# Substitutions in a minibinder against a YokE-like PH domain

The target is a YokE-like PH domain-containing protein from Clostridia.

Target sequence: MDFAMSVLKEDENILASLKCNLKSFIDFTIVDENGVLLVTDTRVLFCKYIGRNLSVVHNFDYKLITSFNLKEDDDKNKYIIFKYNGDRVKITNIQSGDILKVCEVISNKQRVL

Starting binder sequence: SMAEIRSLIEQIIDNQKISARSEQKMAAAQAKGEEAKEEQQELSDEQDEIGNKIEDLAEALQKAVKALN

The predicted pose of the binder on its target:
């Protein structure tokens, strides 16, 4: 868990994680990144795979996440959509992790705010 | 072709306008609070569908642009 120790704050704990893709739409361009979504007690991080290694490429503040929904596509694959600062973000290609726990934590953090 | 590219850009812009109108309705529904909770979810689903459509159009646009090069 050396990566987590290098990027997490001193008292920050991982509550749930997903091995997945993060897909976003910027300037008419689709960006699709493979990595790990980390849901912590203070924030949501997305870490992109660069070879064998992970690099944090998105840091999401719970206060700025809106319109959070769990959906299914036509093939019954689950995906997540939300807006961050008005921009759409999709979590797709969920290969491992506890999807329901991720949704539960984010929903609880949204309710307190 | 340039005609295809122009058509895809117009479709993206049109869907962005539809999304903006849906966002305005959402703001009004949010002001109503829990009385409009079902309406808020319906608008959220609508915005997700519009966003998915825009993504499909953007993918088509990328392919059309690449075909010119």
């Amino acid at each position: 868990m050396d990566f987590a120790m290098s990027v997490l704050k001193e008292d920050e704990n991982i509550l749930a994680s997903l091995k997945c893709n993060l897909k976003s739409f910027i300037d008419f361009t689709i960006v699709d990144e493979n990595g790990v979504l980390l849901v912590t007690d203070t924030r949501v991080l997305f870490c992109k795979y660069i070879g064998r290694n992970l690099s944090v490429v998105h840091n999401f503040d719970y206060k700025l996440i809106t319109s959070f929904n769990l959906k299914e596509d036509d093939d019954k694959n689950k995906y997540i959509i939300f807006k961050y600062n008005g921009d759409r973000v999709k979590i797709t290609n969920i290969q491992s992790g506890d999807i329901l726990k991720v949704c539960e934590v984010i929903s609880n953090k949204q309710r307190v705010l | 072709s340039m005609a295809e590219i122009r058509s895809l850009i117009e479709q993206i812009i049109d869907n962005q306008k539809i999304s903006a109108r849906s966002e305005q309705k959402m703001a009004a529904a949010q002001a109503k609070g829990e009385e409009a909770k079902e309406e808020q979810q319906e608008l959220s689903d609508e915005q997700d569908e519009i966003g998915n459509k825009i993504e499909d159009l953007a993918e088509a646009l990328q392919k059309a642009v690449k075909a010119l090069n």

All structures and binding outcomes here are computed predictions, not measurements.

(1) I12F+Q47D+D48T scores far below the starting design, the initial incumbent. Originally, binder Ile12 rests against target Phe28, and Gln47 hydrogen-bonds to target Lys83. Binder Asp48 pairs with target Lys71, hydrogen-bonds to Asn69 and contacts Ile81. The variant cannot be placed reliably on the target. Neutral threonine cannot form Asp48's salt bridge, but any of the substitutions could be responsible.

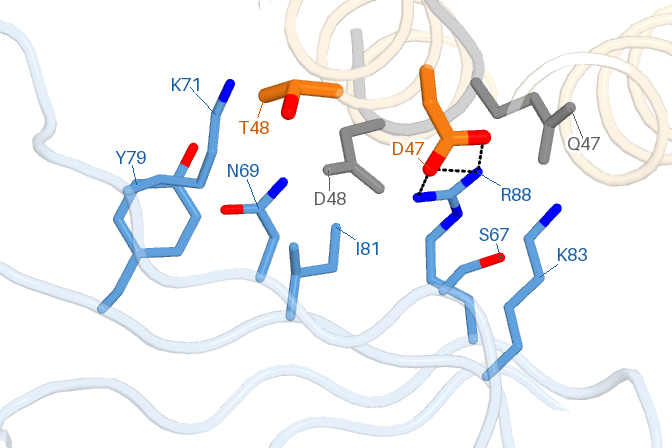
D48T and Q47D near target Asn69, Lys71 and Lys83, with old side chains gray, new ones orange and target residues blue. Dashes in these pictures mark polar contacts in a single prediction; the text counts only contacts that most of the models share.

(2) Q47N+E55F+E59V outperforms the incumbent in silico and replaces it. On the binder's second helix, Glu55 formed salt bridges with target Arg88 and Lys90. Phe55 instead lies against target Lys23, Ser24, Phe25, Ile30, Arg88, Val89 and Lys90. Long lysine and arginine side chains offer a ring considerable nonpolar surface, which may explain the gain, although no substitution is isolated. Binder Asn47 hydrogen-bonds to target Arg88 rather than Lys83, while Val59 gives up a salt bridge with target Lys23 and only grazes Ile30.

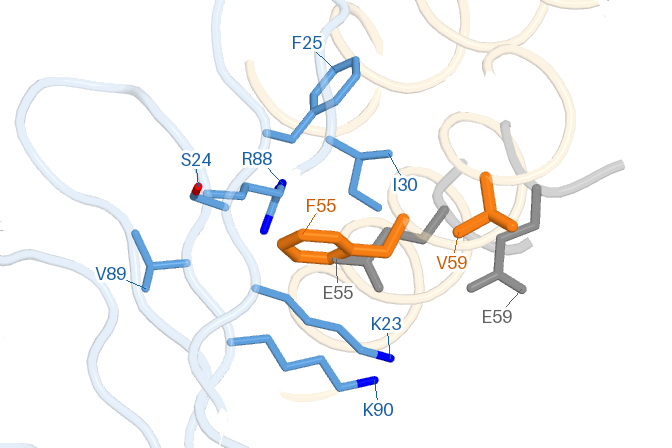
E55F and E59V beside target Lys23, Phe25, Ile30, Arg88 and Lys90.

(3) N52A+I54P+L61M is predicted to diminish binding sharply. In the incumbent, binder Asn52 hydrogen-bonds to target Tyr79 and Lys90, Ile54 contacts target Phe25, and Leu61 brushes target Phe28. No dependable complex emerges for the variant. Alanine cannot make those side-chain hydrogen bonds, and proline probably disrupts the second helix.

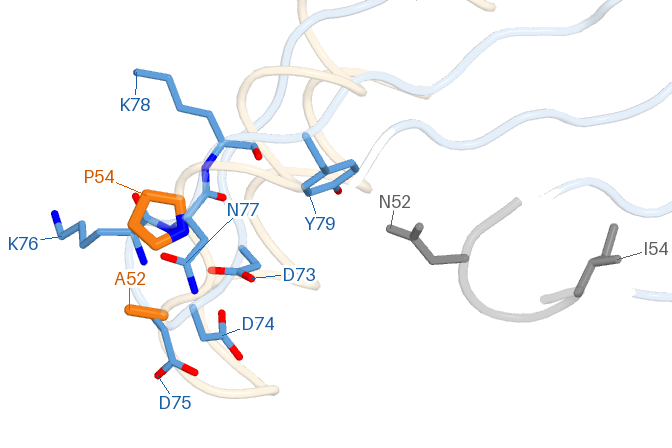
N52A and I54P laid onto the earlier design's pose, with target residues Asp73 through Tyr79.

(4) Q62F is greatly inferior by the score. Binder Gln62 sits against target Ile30, seemingly a suitable neighbor for a hydrophobic ring, yet the substitution leaves the binding mode unresolved. The contacts do not explain this result.

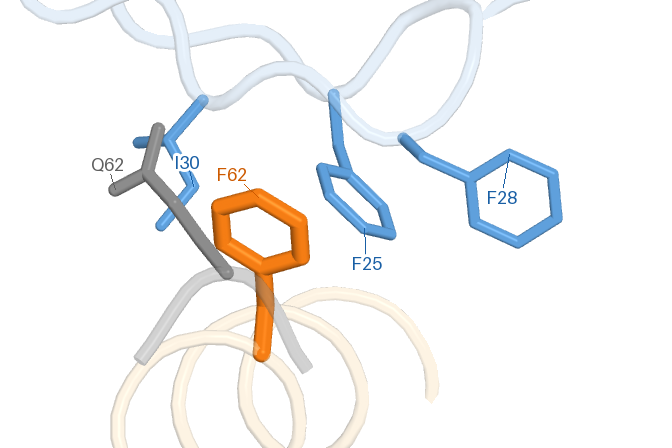
Q62F near target Phe25, Phe28 and Ile30.

(5) E23Y+G51D+V59L underperforms heavily in silico. Binder Glu23, on the first helix, forms a salt bridge with target Lys83. Gly51 lightly contacts target Ile81 and Arg88, as Val59 does target Ile30. The variant's placement is uncertain. Losing the charge pair or adding a side chain where glycine left room could each be costly.

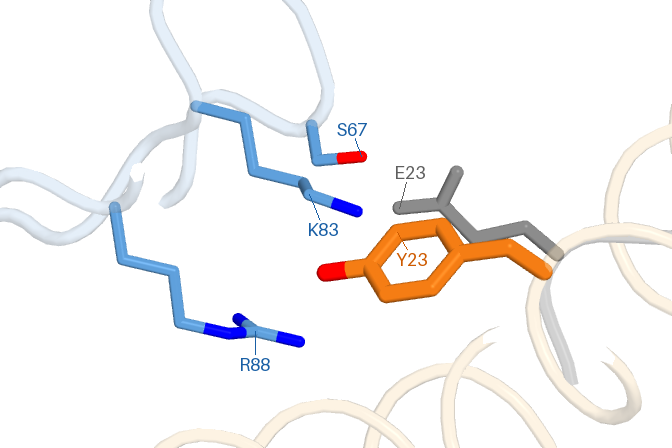
E23Y laid onto the earlier design's pose, near target Ser67, Lys83 and Arg88.

(6) I9L+G51S+A58E scores well below the incumbent. Binder Ile9 contacts target Phe28, and Ala58 fits against target Phe25 and Ile30. With no reliable complex, the cause is open, but glutamate brings charge and bulk to a nonpolar patch. As in design 5, Gly51 also acquires a side chain.

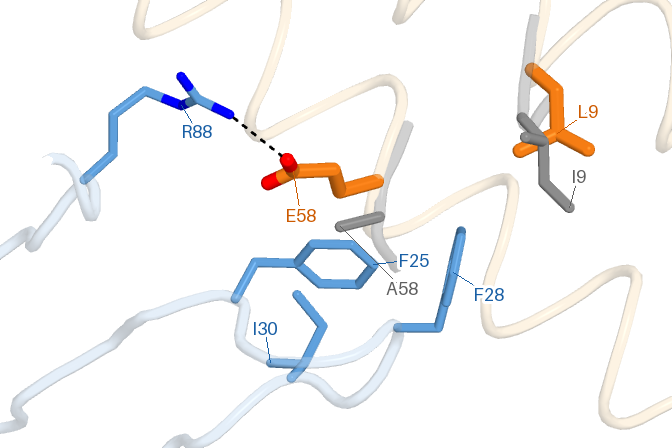
A58E and I9L with target Phe25, Phe28, Ile30 and Arg88.

(7) L61I is predicted to diminish binding. Binder Leu61 just reaches target Phe28, whereas Ile61 keeps no consistent target contact. Binder Glu23 also loses its close packing against target Lys83. Isoleucine branches nearer the backbone and suits helices less well, which may account for the decline.

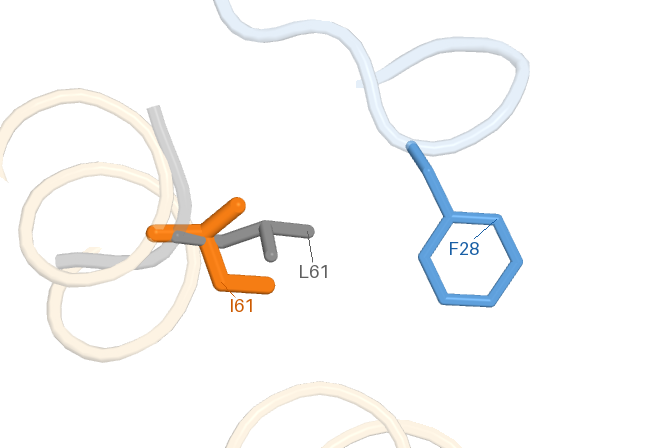
L61I beside target Phe28.

(8) E23M+N47W+V59A falls far below the incumbent's score and yields no trustworthy complex. Methionine cannot maintain binder Glu23's salt bridge with target Lys83. Tryptophan replaces the small amide through which binder Asn47 bonds to target Arg88, and alanine shortens Val59's marginal reach toward target Ile30. The polar losses are plausible causes, but are not separated.

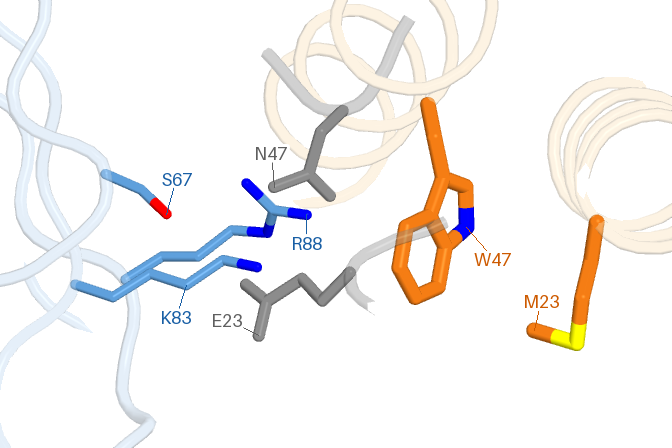
N47W and E23M near target Ser67, Lys83 and Arg88.

(9) I13L+L61R+Q62S underperforms by a wide margin in silico. Binder Ile13 and, more weakly, Leu61 contact target Phe28, while Gln62 meets target Ile30. The variant has no well-defined placement. Introducing a charge and shortening a side chain beside this hydrophobic surface may both contribute.

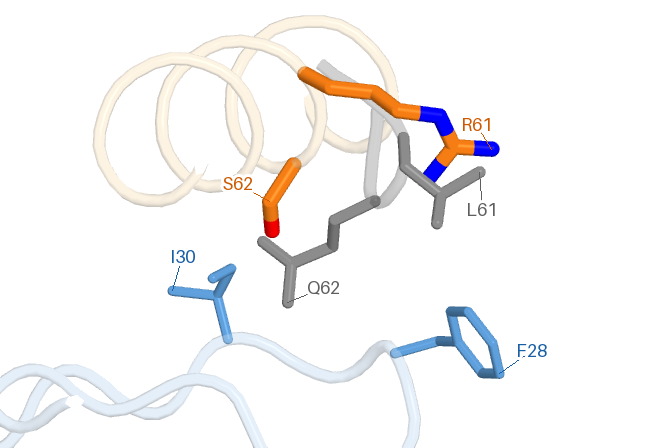
Q62S and L61R near target Phe28 and Ile30.

(10) Q62W is predicted to diminish binding greatly. As in design 4, replacing binder Gln62 against target Ile30 with an aromatic residue leaves the complex uncertain. The incumbent's binding mode may lack room for a ring here.

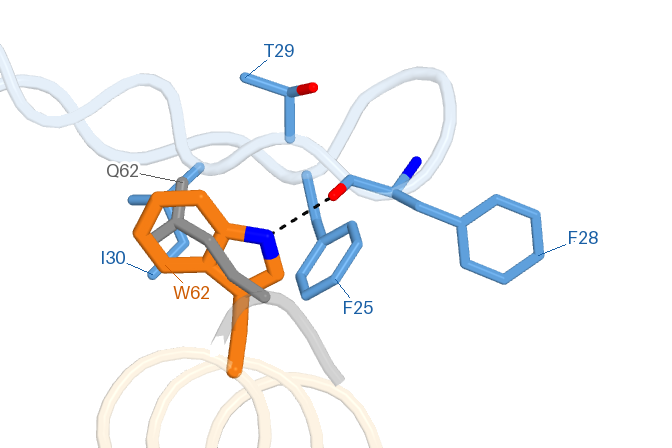
Q62W beside target Phe25, Phe28, Thr29 and Ile30.

(11) N47R is markedly inferior by the score. Binder Asn47 hydrogen-bonds to target Arg88, and the variant has no credible placement. A long, positive side chain is probably repelled by that arginine. Both bulky replacements at this position, here and in design 8, accompany large declines.

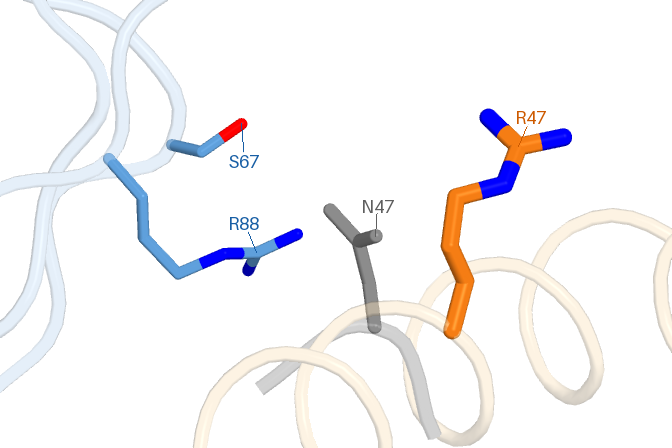
N47R near target Ser67 and Arg88.

(12) E34P+N52W+Q62F scores above the incumbent and takes its place. Binder Trp52 exchanges asparagine's hydrogen bonds to target Tyr79 and Lys90 for broad contact with target Ile81, Phe82, Arg88, Val89 and Lys90. The binder shifts, and its Asp48 gains salt bridges with target Lys83 and Arg88, plus a backbone hydrogen bond with Arg88. Binder Ile9 and Ile12 leave target Phe28, and Ile12 also leaves Phe25. Binder Phe62 retains the contact with target Ile30, while loop position 34 stays off the interface. Since Q62F alone scores poorly, its effect evidently depends on the accompanying substitutions. Trp52 is the likeliest driver, though it is not isolated.

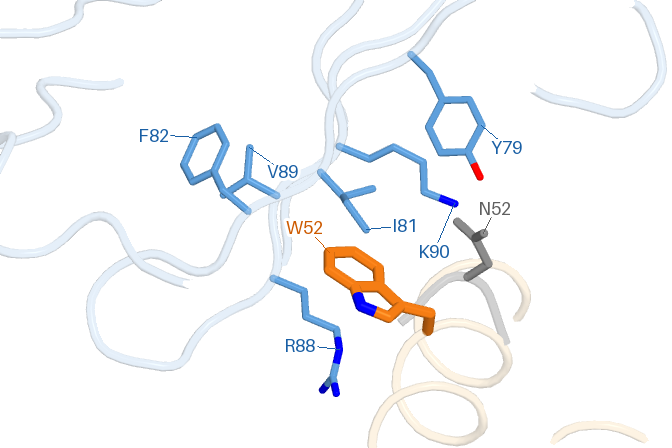
N52W with target Tyr79, Ile81, Phe82, Arg88, Val89 and Lys90.

(13) W52F+A58F+F62Y underperforms the new incumbent severely in silico, and its position on the target is unresolved. Phenylalanine offers less surface than binder Trp52 to the patch around target Ile81 and Val89. The variant also greatly enlarges binder Ala58, which skims target Ile30, and adds a hydroxyl to Phe62 beside that same residue. Lost coverage and crowding are both possible causes.

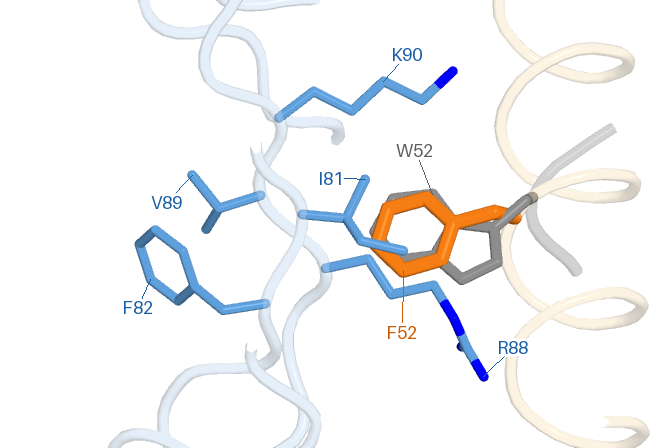
W52F beside target Ile81, Phe82, Arg88, Val89 and Lys90.

(14) D48L+F62Y+K63A is predicted to diminish binding steeply. Leucine cannot reproduce binder Asp48's salt bridges with target Lys83 and Arg88, and alanine removes binder Lys63's pairing with target Asp32. No reliable complex is obtained. The lost charge pairs may matter, but F62Y, next to target Ile30, is shared with design 13 and is also suspect.

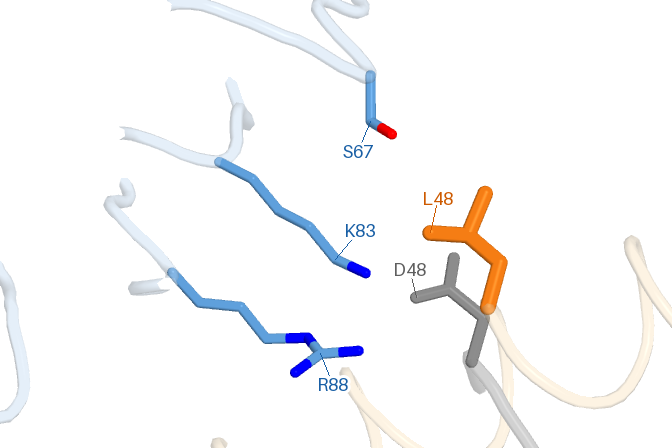
D48L near target Ser67, Lys83 and Arg88.

(15) I18L scores about level with the incumbent and is not retained. Neither isoleucine nor leucine at this first-helix position of the binder makes persistent contact with the target, consistent with a neutral exchange.

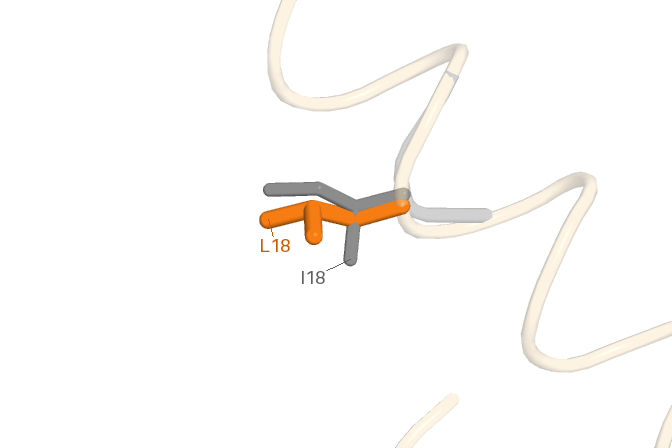
I18L, with no target residue close enough to be drawn.

(16) K63N is predicted to boost binding and becomes the incumbent. Binder Lys63's salt bridge with target Asp32 gives way to a hydrogen bond from Asn63, and the gain belongs to this substitution alone. The shorter amide may pay less for being held in place, and it removes a positive charge facing a largely basic surface.

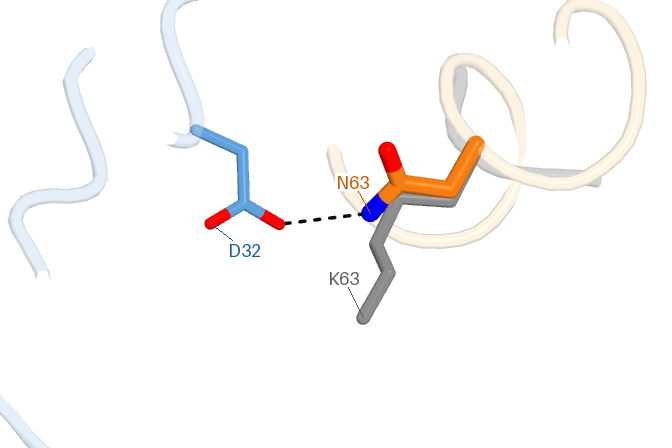
K63N beside target Asp32.

(17) W52N+V59N+V65I is far inferior by the score. Binder Asn52 recovers hydrogen bonds to target Tyr79 and Lys90 but loses tryptophan's broad contact. The binder moves again: Ile12 and Ile13 meet target Phe28, while Asp48 loses its bonds with target Lys83 and Arg88. Binder Asn59 only skims target Lys23 and Ile30, whereas valine sat firmly against Lys23. Position 65 remains off the interface. This reversal supports the inference that Trp52 sets the higher-scoring binding mode, although V59N and V65I may contribute to the decline.

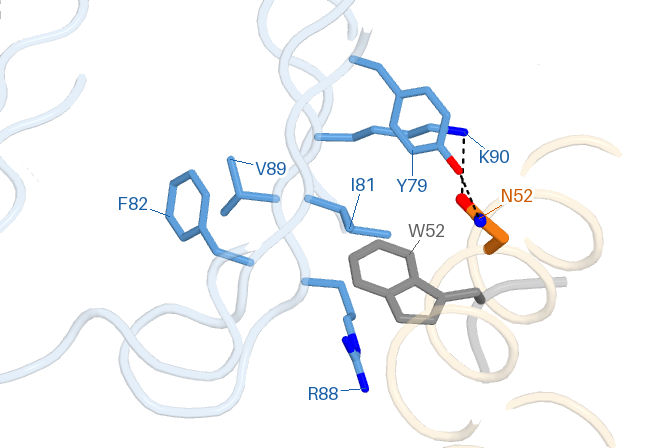
W52N with target Tyr79, Ile81, Phe82, Arg88, Val89 and Lys90.

(18) S1N+I18L+S19T performs comparably to the incumbent in silico and is not adopted. The binder's N-terminal residue and these first-helix positions make no lasting target contact before or after substitution.

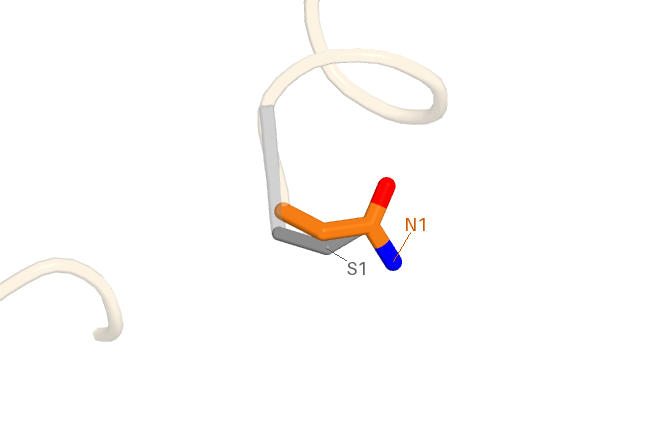
S1N, with no target residue near enough to be drawn.

(19) I18L+S19T+A28E leaves predicted binding essentially unchanged, so the incumbent stays. All these positions lie on the binder's first helix without engaging the target, which probably explains why even the added charge is tolerated.

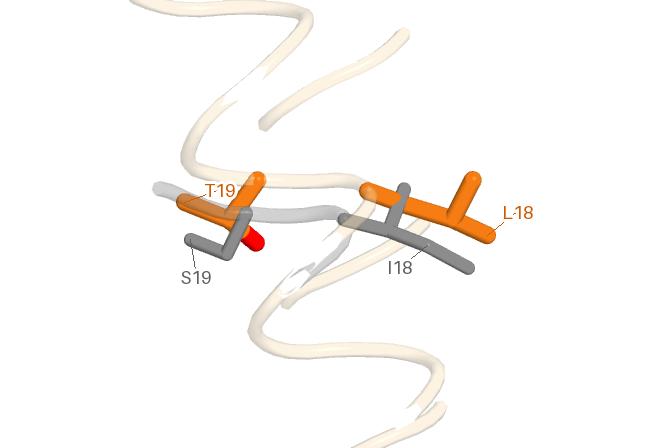
I18L and S19T, with no target residue within drawing distance.

Design 16 is the best overall. It carries E34P+Q47N+N52W+E55F+E59V+Q62F+K63N, scores far above the starting design and has a confidently predicted interface.

Final binder sequence: SMAEIRSLIEQIIDNQKISARSEQKMAAAQAKGPEAKEEQQELSDENDEIGWKIFDLAVALFNAVKALN

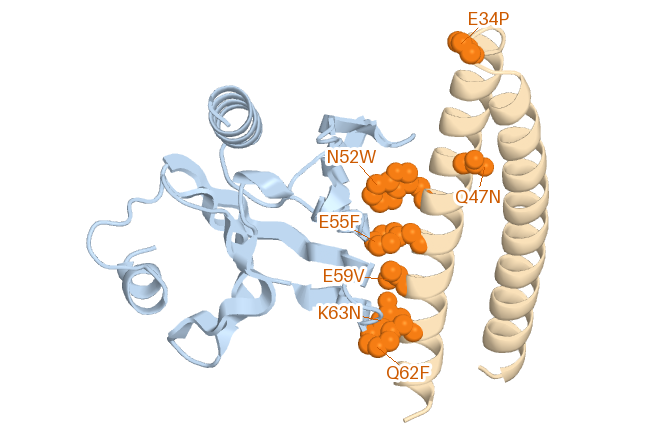
The whole final complex, with the target pale blue, the binder pale orange and side chains that differ from the start as orange spheres.

The predictions favor a single binder helix laid across the target's strands, with large aromatic residues at its center. Tryptophan at binder position 52 covers target Ile81, Phe82, Arg88, Val89 and Lys90, and phenylalanine at 55 covers target Lys23, Ser24, Phe25, Arg88 and Lys90. Smaller nonpolar residues follow, with binder Ala58 against target Phe25 and Val59 against target Lys23. Binder Phe62 meets target Ile30, but is favored only in designs that also carry Trp52 and Pro34.

Around this core, the predictions favor acidic residues facing the target's basic side chains: binder Asp48 with target Lys83 and Arg88, and binder Asp56 with target Lys90. At binder position 63, asparagine is preferred to lysine opposite target Asp32.

Single substitutions argue against arginine at binder position 47, isoleucine at 61 and an unaccompanied aromatic at 62, all tested before the shift in binding mode. Combined substitutions suggest, less certainly, avoiding proline within the contact helix, side chains in place of Gly51, bulk or charge at 58, and the loss of Asp48 or Trp52. The substitutions tried at binder positions 1, 18, 19 and 28 make little predicted difference.